A lysine, the last of three basic residues in a row along a helix, sits in the middle of the site we are looking at. It belongs to our target, a double-stranded DNA-binding family protein from Blastocystis, and this sequence may be just one domain of it: MAGMQNQQQAKEQQQAQEEARKKLLHSLIDTEARARLGRIALVDPAKARSIEDRIIVLAQQGNIGTVTDAQVKAILEGMDTAAHTTVTIKRTKNFDDDDDDIDDDF

Our binder is an antibody Fv, and it starts like this: VH: EVQLVESGGGLVQPGGSLRLSCVASGFTFSDADLNWVRQAPGKGLEWLSYISSDGDEIYYADSVKGRFTISRDNAKNSMYLQMNSLRAEDTAVYYCVRDRDLTKDINNENDHGSWGQGTLVTVSS VL: DIVMTQSPLSLPVTPGEPASISCRSSQSVSYGGFHLIDWYLQKPGQSPQLLIYLSFRRASGVPDRFSGSGSGTDFTLKISRVEAEDVGVYYCMQDMVKITFGQGTRLEIK

Here is the predicted structure of the unmutated complex.
Amino acid sequence: MAGMQNQQQAKEQQQAQEEARKKLLHSLIDTEARARLGRIALVDPAKARSIEDRIIVLAQQGNIGTVTDAQVKAILEGMDTAAHTTVTIKRTKNFDDDDDDIDDDF
Amino acid sequence: EVQLVESGGGLVQPGGSLRLSCVASGFTFSDADLNWVRQAPGKGLEWLSYISSDGDEIYYADSVKGRFTISRDNAKNSMYLQMNSLRAEDTAVYYCVRDRDLTKDINNENDHGSWGQGTLVTVSS
Amino acid sequence: DIVMTQSPLSLPVTPGEPASISCRSSQSVSYGGFHLIDWYLQKPGQSPQLLIYLSFRRASGVPDRFSGSGSGTDFTLKISRVEAEDVGVYYCMQDMVKITFGQGTRLEIK
């Protein structure tokens, strides 16, 4: 029974984490960029989430402005270029596969 | 400079109604999420309500749900709190408060930390 | 809702001595490497003013005797050397989703 209560607390924490993610991205990304991400998510939700993850990593590094539509396009284009690369140094020890991997592809 | 100015407070009898206004300047109002917070005399801070920048997401604290209605008019840089069925325990100073803008916090431009003087609501016979 | 619990609620301090205020959240207030917790000081007769944001960052004009730290659910505000102007009520605040405040800590000179 204790494990069941811990599972319920973990689910509530995970839900709060996802809501916090949405709120933080709303603060980091302008309206046009959010609309583009929404359109990408309709076709490829994993790609949209990957773009969002990169934005969060950039924010952790500091000194970023609000992410614009042009910057989302640039991130997307960089991901497409990297997706045609079969191996990266960062992938060899530290990533789960494919993709993204690094290599990933995706 | 970020400014948030509350108005519309006053003396009202229990069961009465009052409408508060918050006029903002110094930032892009239509991009900001906003909150109402109150402080009863000698008490701590209590969050009351939230409204998203486009007005589509609205939340209330249980203590005011069903009696208070938050709204905004982005063309006027204004947020409102319609307070109905007022009770003695609603007596407080009411503040409008900007929600966090993480991009500004990251760049040491912490706009959300500016509070106005608030507006006093007194509910008394 | 995330509950913020401050300790102590009353803090008498001799001028020149350090002070420490604890804030505990009922669940994590961190996401993406950010600790979404701020500290406010409300001096007598004034509106709350921001002291510390994102757990450890000092707001503009705040003296370096104020510092914040913590992670996960446990956060601390420290004043290395209390001065008379530091009197007031200190609130921790989180805004993961909705804003919630701690109960406040009243700092007084004894």

Every structure and every change in binding here comes from a computational model, and none is measured. Numbering runs sequentially along each chain, with no antibody scheme. I call binder residues heavy or light, and the rest belong to the target.

That lysine is Lys23. At the start it forms a salt bridge with heavy Asp99 and hydrogen-bonds to the backbone of light CDR-L3. Next door, Leu24 meets heavy Leu102, light Tyr31 and light Leu36. Each round mutates the working design, the best we have so far, and is judged against it.

We begin with heavy N107R, and predicted affinity falls sharply. The asparagine, in CDR-H3, hydrogen-bonds to the backbone of Ile64 in a target loop. The variant has no reliable pose, so I can only suggest that a long, charged side chain fits poorly there.

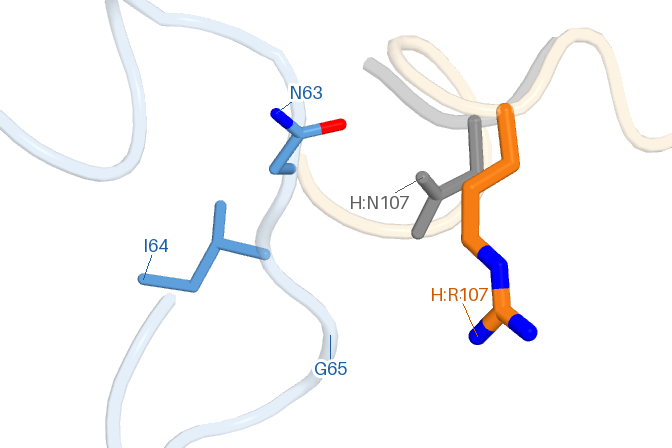
Heavy N107R near target Asn63, Ile64 and Gly65, with the old side chain gray, the new one orange and target residues blue. In every panel, a dashed line is a polar contact in that particular model; the description keeps to bonds found in a majority of the models.

The predicted outcome of light Y31L/G33Y/L36I is a large loss of binding. In CDR-L1, light Tyr31 lies against Gln17, Ala20, Arg21 and Leu24 and hydrogen-bonds to Arg21, while light Gly33 grazes Gln60 and light Leu36 touches Leu24. Losing the ring could be costly, but the model finds no convincing pose, and we cannot separate these mutations.

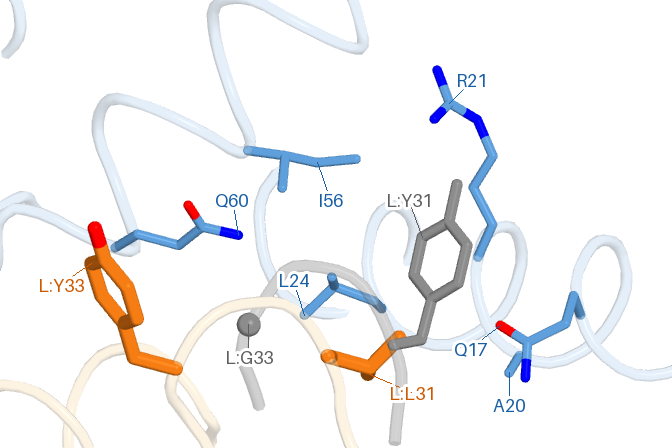
Light Y31L and G33Y with target Gln17, Arg21, Leu24 and Gln60.

The effect of light V97K on modelled binding is a steep reduction. This CDR-L3 valine rests on Glu19, and its backbone bonds to Lys23. A lysine might pair with the glutamate, but it also brings positive charge near Lys23. With the pose uncertain, repulsion is only a guess.

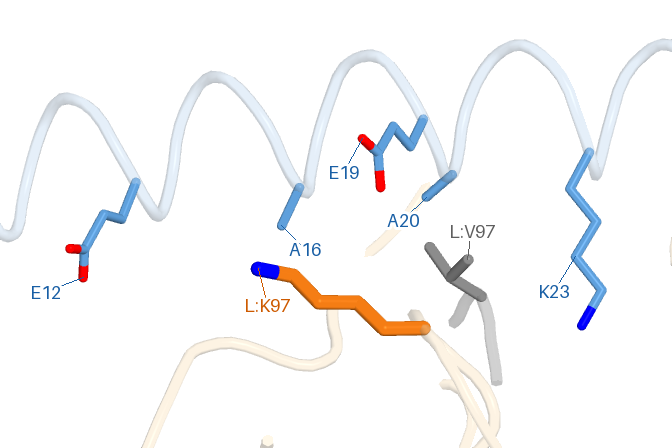
Light V97K, laid onto the earlier pose, with target Glu19, Ala20 and Lys23.

Light G33S comes out as affinity-enhancing in the prediction. Serine only brushes Gln60, as glycine does, so its own contacts explain little. Around it, light Tyr31 trades Ala20 for Ile56, and the backbone bond to Gln60 passes from light Gly32 to light Tyr31. Perhaps the less flexible serine settles the loop. We carry it forward.

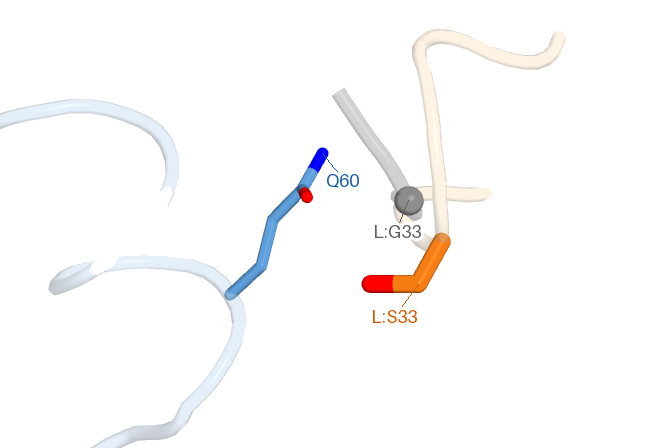
Light G33S beside target Gln60.

With heavy S53D/E57L/T103A, predicted affinity increases. In CDR-H2, heavy Ser53 hardly reaches His26, whereas the aspartate forms a salt bridge with Arg34. Heavy Leu57 gives up the glutamate's salt bridge with Lys22 and lies across Lys22, Lys23 and His26; remember that lysine has a long hydrocarbon stem. In CDR-H3, heavy Ala103 loses the threonine's bond to the Ser27 backbone, keeps Gly65 and adds Thr66. The credit belongs to the set, and all three join the working design.

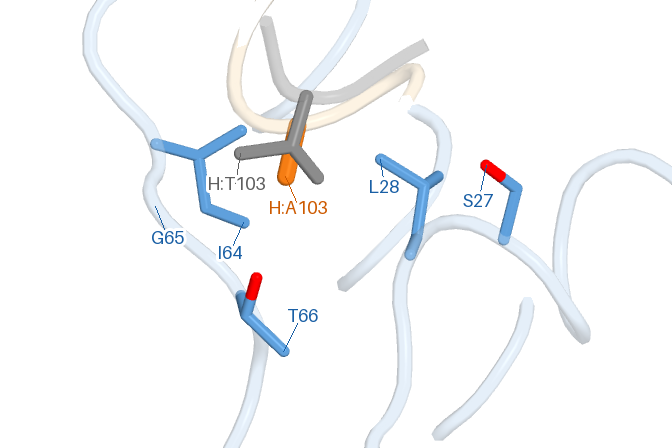
Heavy T103A with target Ser27, Leu28, Gly65 and Thr66.

The computed outcome of heavy D33N/light Y31D is a large loss of binding. Heavy position 33, in CDR-H1, skims Ser27 either way. Light Asp31 keeps only Leu24, dropping Gln17, Arg21, Ile56 and the backbone bond to Gln60. A short, charged side chain probably cannot replace a broad ring on this partly hydrophobic surface.

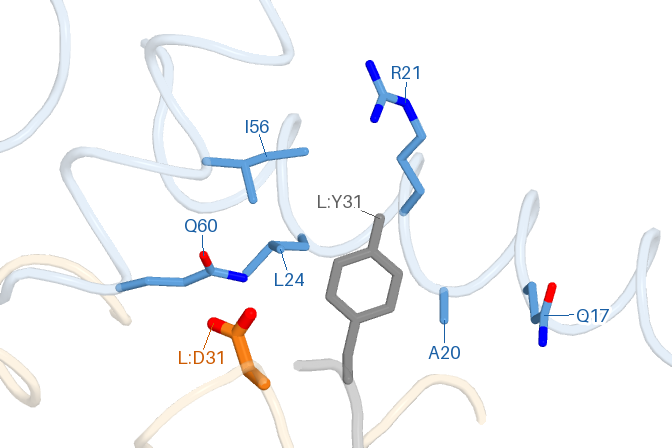
Light Y31D with target Gln17, Arg21, Leu24, Ile56 and Gln60.

The effect of heavy D33V/light M96F on predicted binding is an improvement. Heavy Val33 makes no lasting contact. In CDR-L3, where the methionine only grazes the helix, light Phe96 settles onto Ala16, Gln17 and Ala20. Those small alanines plausibly leave room for a ring, though removing the heavy-chain charge may also matter. We keep both mutations.

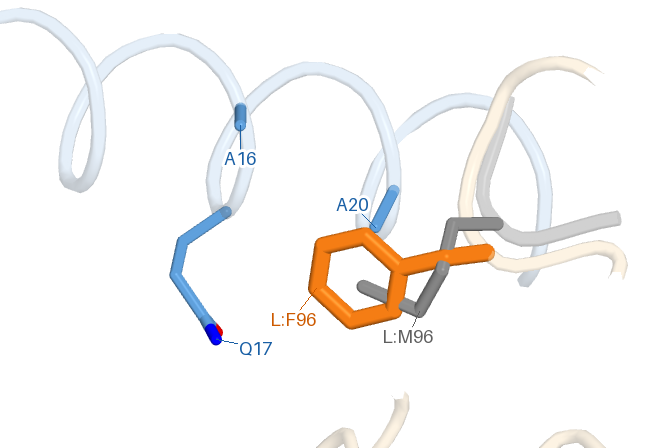
Light M96F against target Ala16, Gln17 and Ala20.

Heavy I106H is predicted to be affinity-reducing. The isoleucine, in CDR-H3, sits on Ala59 and Gly62, while histidine leaves them and just skims Ile64. Heavy Asp54 also loses its hydrogen bond to His26. That small patch seems to suit an aliphatic side chain better than a polar ring.

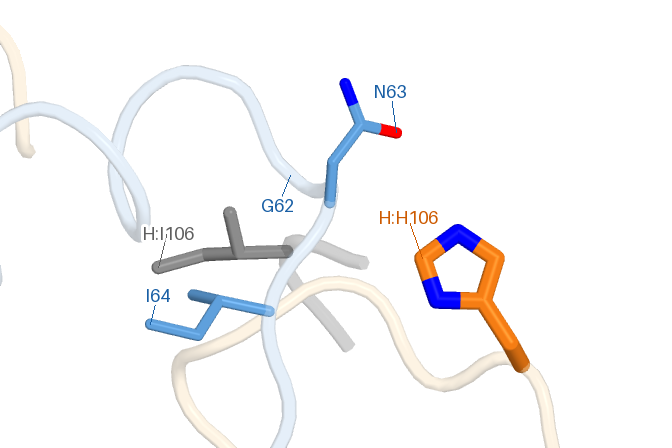
Heavy I106H, with the old binder laid onto the new pose, near target Gly62, Asn63 and Ile64.

With heavy L57W/Y59Q, predicted affinity decreases. Tryptophan covers the same residues as leucine. Heavy Tyr59, also in CDR-H2, hydrogen-bonds to Glu19 and leans on Glu19 and Lys23, and glutamine keeps none of that. I suspect the missing tyrosine, though neither mutation is tested alone.

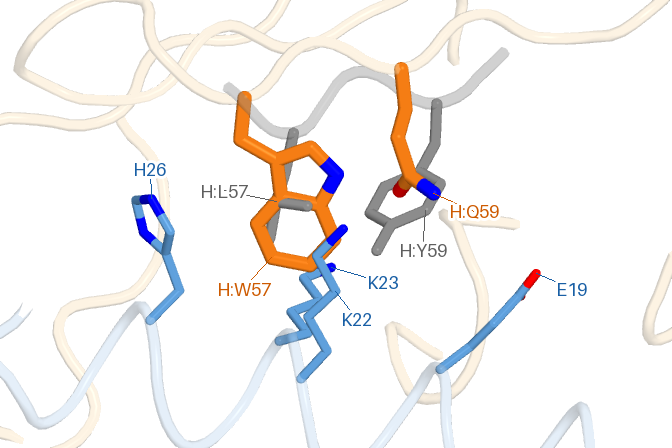
Heavy L57W and Y59Q with target Glu19, Lys22, Lys23 and His26.

The modelled outcome of heavy I106H/light G32S is a loss of binding. Light Ser32 gains a hydrogen bond to Gln60, which the glycine only brushes, but light Tyr31 loses its own. The histidine again abandons Ala59 and Gly62, and its earlier result suggests it could account for the loss.

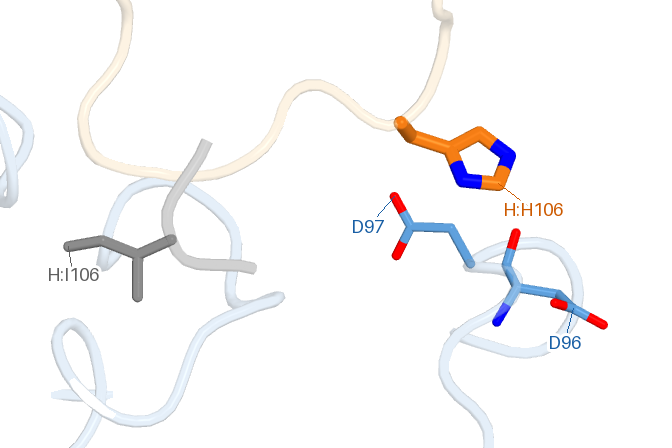
Heavy I106H, with the old binder laid onto the new pose, near target Asp96 and Asp97.

The effect of heavy N107L/light G32H on predicted binding is roughly neutral. Heavy Asn107 by now simply rests on Ile64 and Gly65, and leucine does likewise, so a similar size may be enough. Light His32 only grazes Ile56 and Gln60. The working design stays as it is.

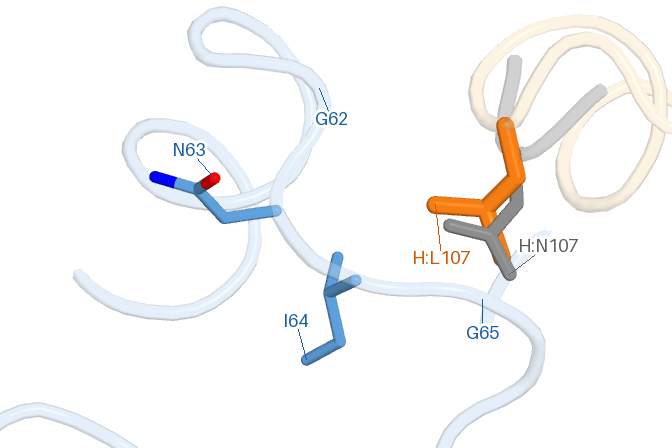
Heavy N107L with target Gly62, Asn63, Ile64 and Gly65.

Light S30Q is about affinity-neutral in the model. This CDR-L1 position goes from a glancing contact with Gln17 to a hydrogen bond, but through its backbone, so the longer side chain seems to add little. We leave it behind.

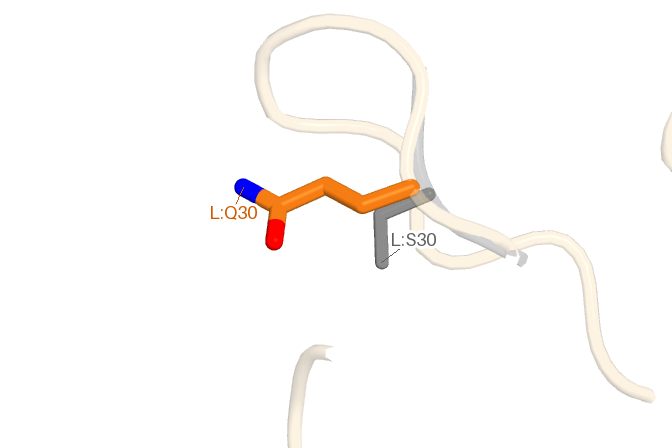
Light S30Q, with no target residue close enough to draw.

With heavy I106H/light S33L, predicted affinity decreases. Light Leu33 makes fuller contact with Gln60 than serine does, but the histidine once more lets go of Ala59 and Gly62. Whatever the leucine offers, it apparently does not make up for that.

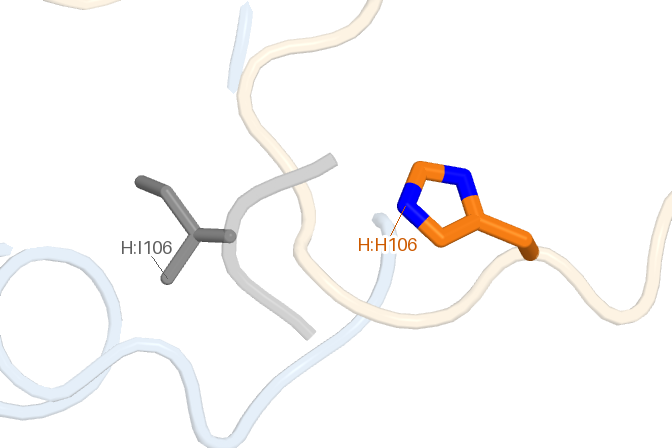
Heavy I106H, with the old binder laid onto the new pose and no target residue close enough to draw.

The predicted outcome of light S55A is no real change in binding. Neither side chain at this CDR-L2 position holds a contact with the target, which probably explains it. The serine stays.

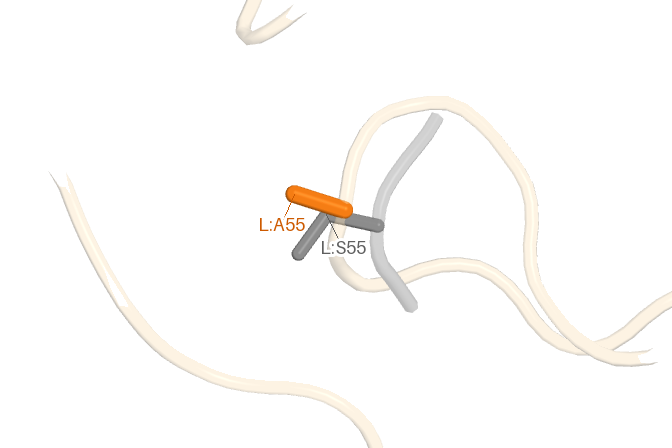
Light S55A, with no target residue close enough to draw.

The effect of heavy L57V/N107F/light Y31F on computed binding is a large reduction. The shorter heavy Val57 keeps His26 but loses both lysines. Heavy Phe107 keeps Ile64 and trades Gly65 for Gly62 and Arg91. Light Phe31, lacking the hydroxyl, holds Leu24 and Ile56 but loses Gln17, Arg21 and Gln60. The whole pose shifts, so we cannot single out one mutation.

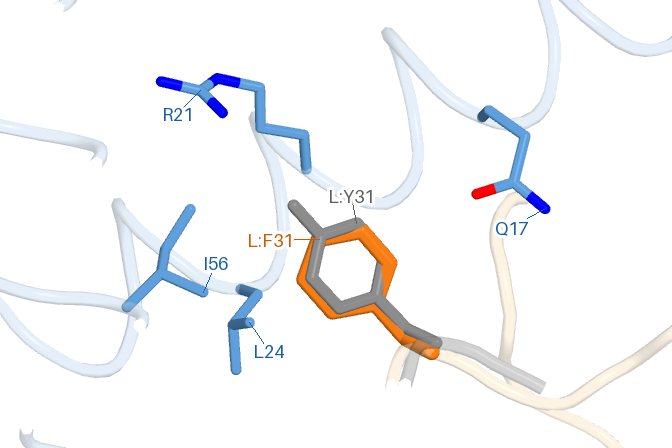
Light Y31F, with the old binder laid onto the new pose, near target Gln17, Arg21, Leu24 and Ile56.

Heavy L57A/light S33I/F34I is predicted to be strongly affinity-reducing. It shortens the leucine lying over Lys22, Lys23 and His26, adds bulk near Gln60, and removes the CDR-L1 ring that spans Leu24, Ala59 and Gln60. Lost hydrophobic contact is a reasonable guess, but no dependable pose emerges.

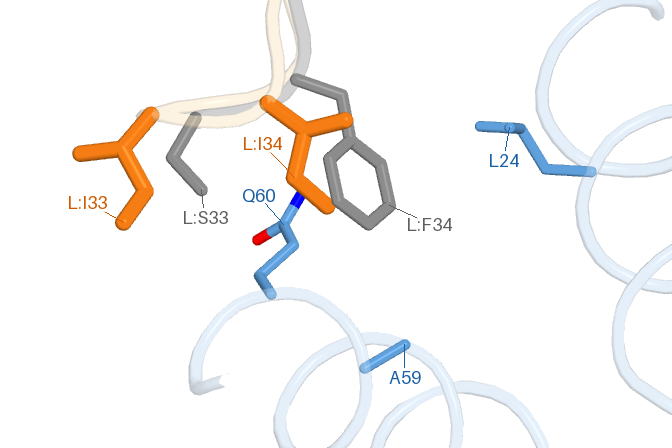
Light F34I and S33I, laid onto the earlier pose, with target Leu24, Ala59 and Gln60.

With heavy I106F/N107Y/G113A, predicted affinity decreases. Neither new ring keeps a stable contact, so the packing these positions make on Ala59, Gly62, Ile64 and Gly65 is gone. Heavy position 113, further along CDR-H3, stays off the target either way. The rings may be too bulky for this stretch.

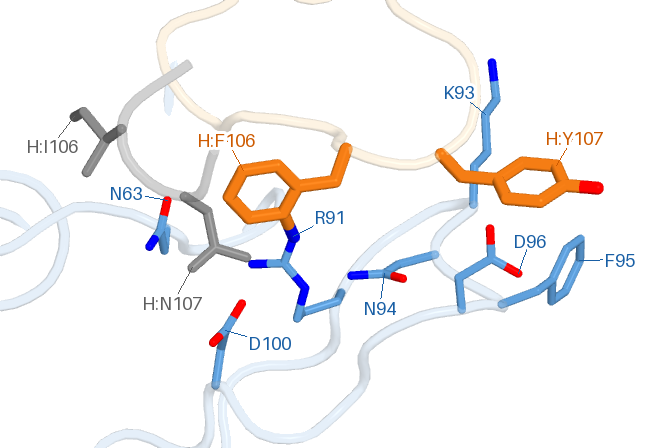
Heavy I106F and N107Y, with the old binder laid onto the new pose, near target Asn63, Arg91 and Phe95.

So the best design overall is the one from round seven, carrying heavy D33V/S53D/E57L/T103A and light G33S/M96F. It is predicted to bind far better than the start, with a confidently modelled interface: VH: EVQLVESGGGLVQPGGSLRLSCVASGFTFSDAVLNWVRQAPGKGLEWLSYISDDGDLIYYADSVKGRFTISRDNAKNSMYLQMNSLRAEDTAVYYCVRDRDLAKDINNENDHGSWGQGTLVTVSS VL: DIVMTQSPLSLPVTPGEPASISCRSSQSVSYGSFHLIDWYLQKPGQSPQLLIYLSFRRASGVPDRFSGSGSGTDFTLKISRVEAEDVGVYYCMQDFVKITFGQGTRLEIK

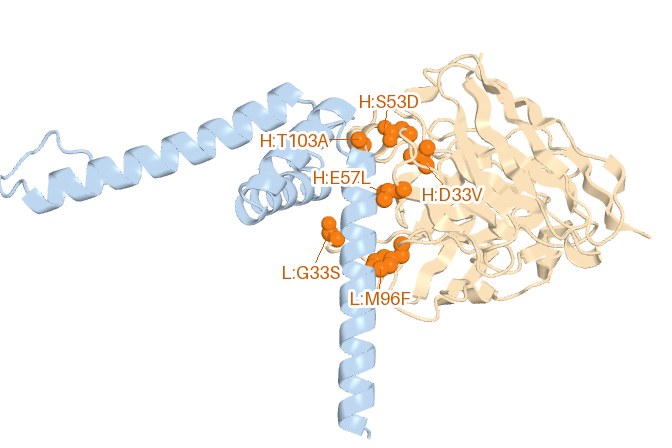
The final complex, target pale blue and binder pale orange, with side chains that differ from the start as orange spheres.

What does this target want? Along the helix carrying Lys23, the predictions favor broad side chains: phenylalanine at light 96 over the alanines, leucine at heavy 57 across the lysines, and tyrosines at heavy 50 and 59, with valine kept at light 97. They favor aspartates at heavy 53 and 54 facing Arg34. Around Leu24 and Gln60, they favor tyrosine at light 31 and phenylalanine at light 34, with serine at light 33. Toward Leu28 and the glycine-rich loop, they favor leucine at heavy 102, alanine at heavy 103, isoleucine at heavy 106 and a medium-sized, uncharged residue at heavy 107.

They disfavor lysine at light 97, arginine at heavy 107 and histidine at heavy 106. Less certainly, because the mutations come in groups, they also disfavor large rings at heavy 106 and 107, shortening heavy Leu57, and replacing light Tyr31, light Phe34 or heavy Tyr59.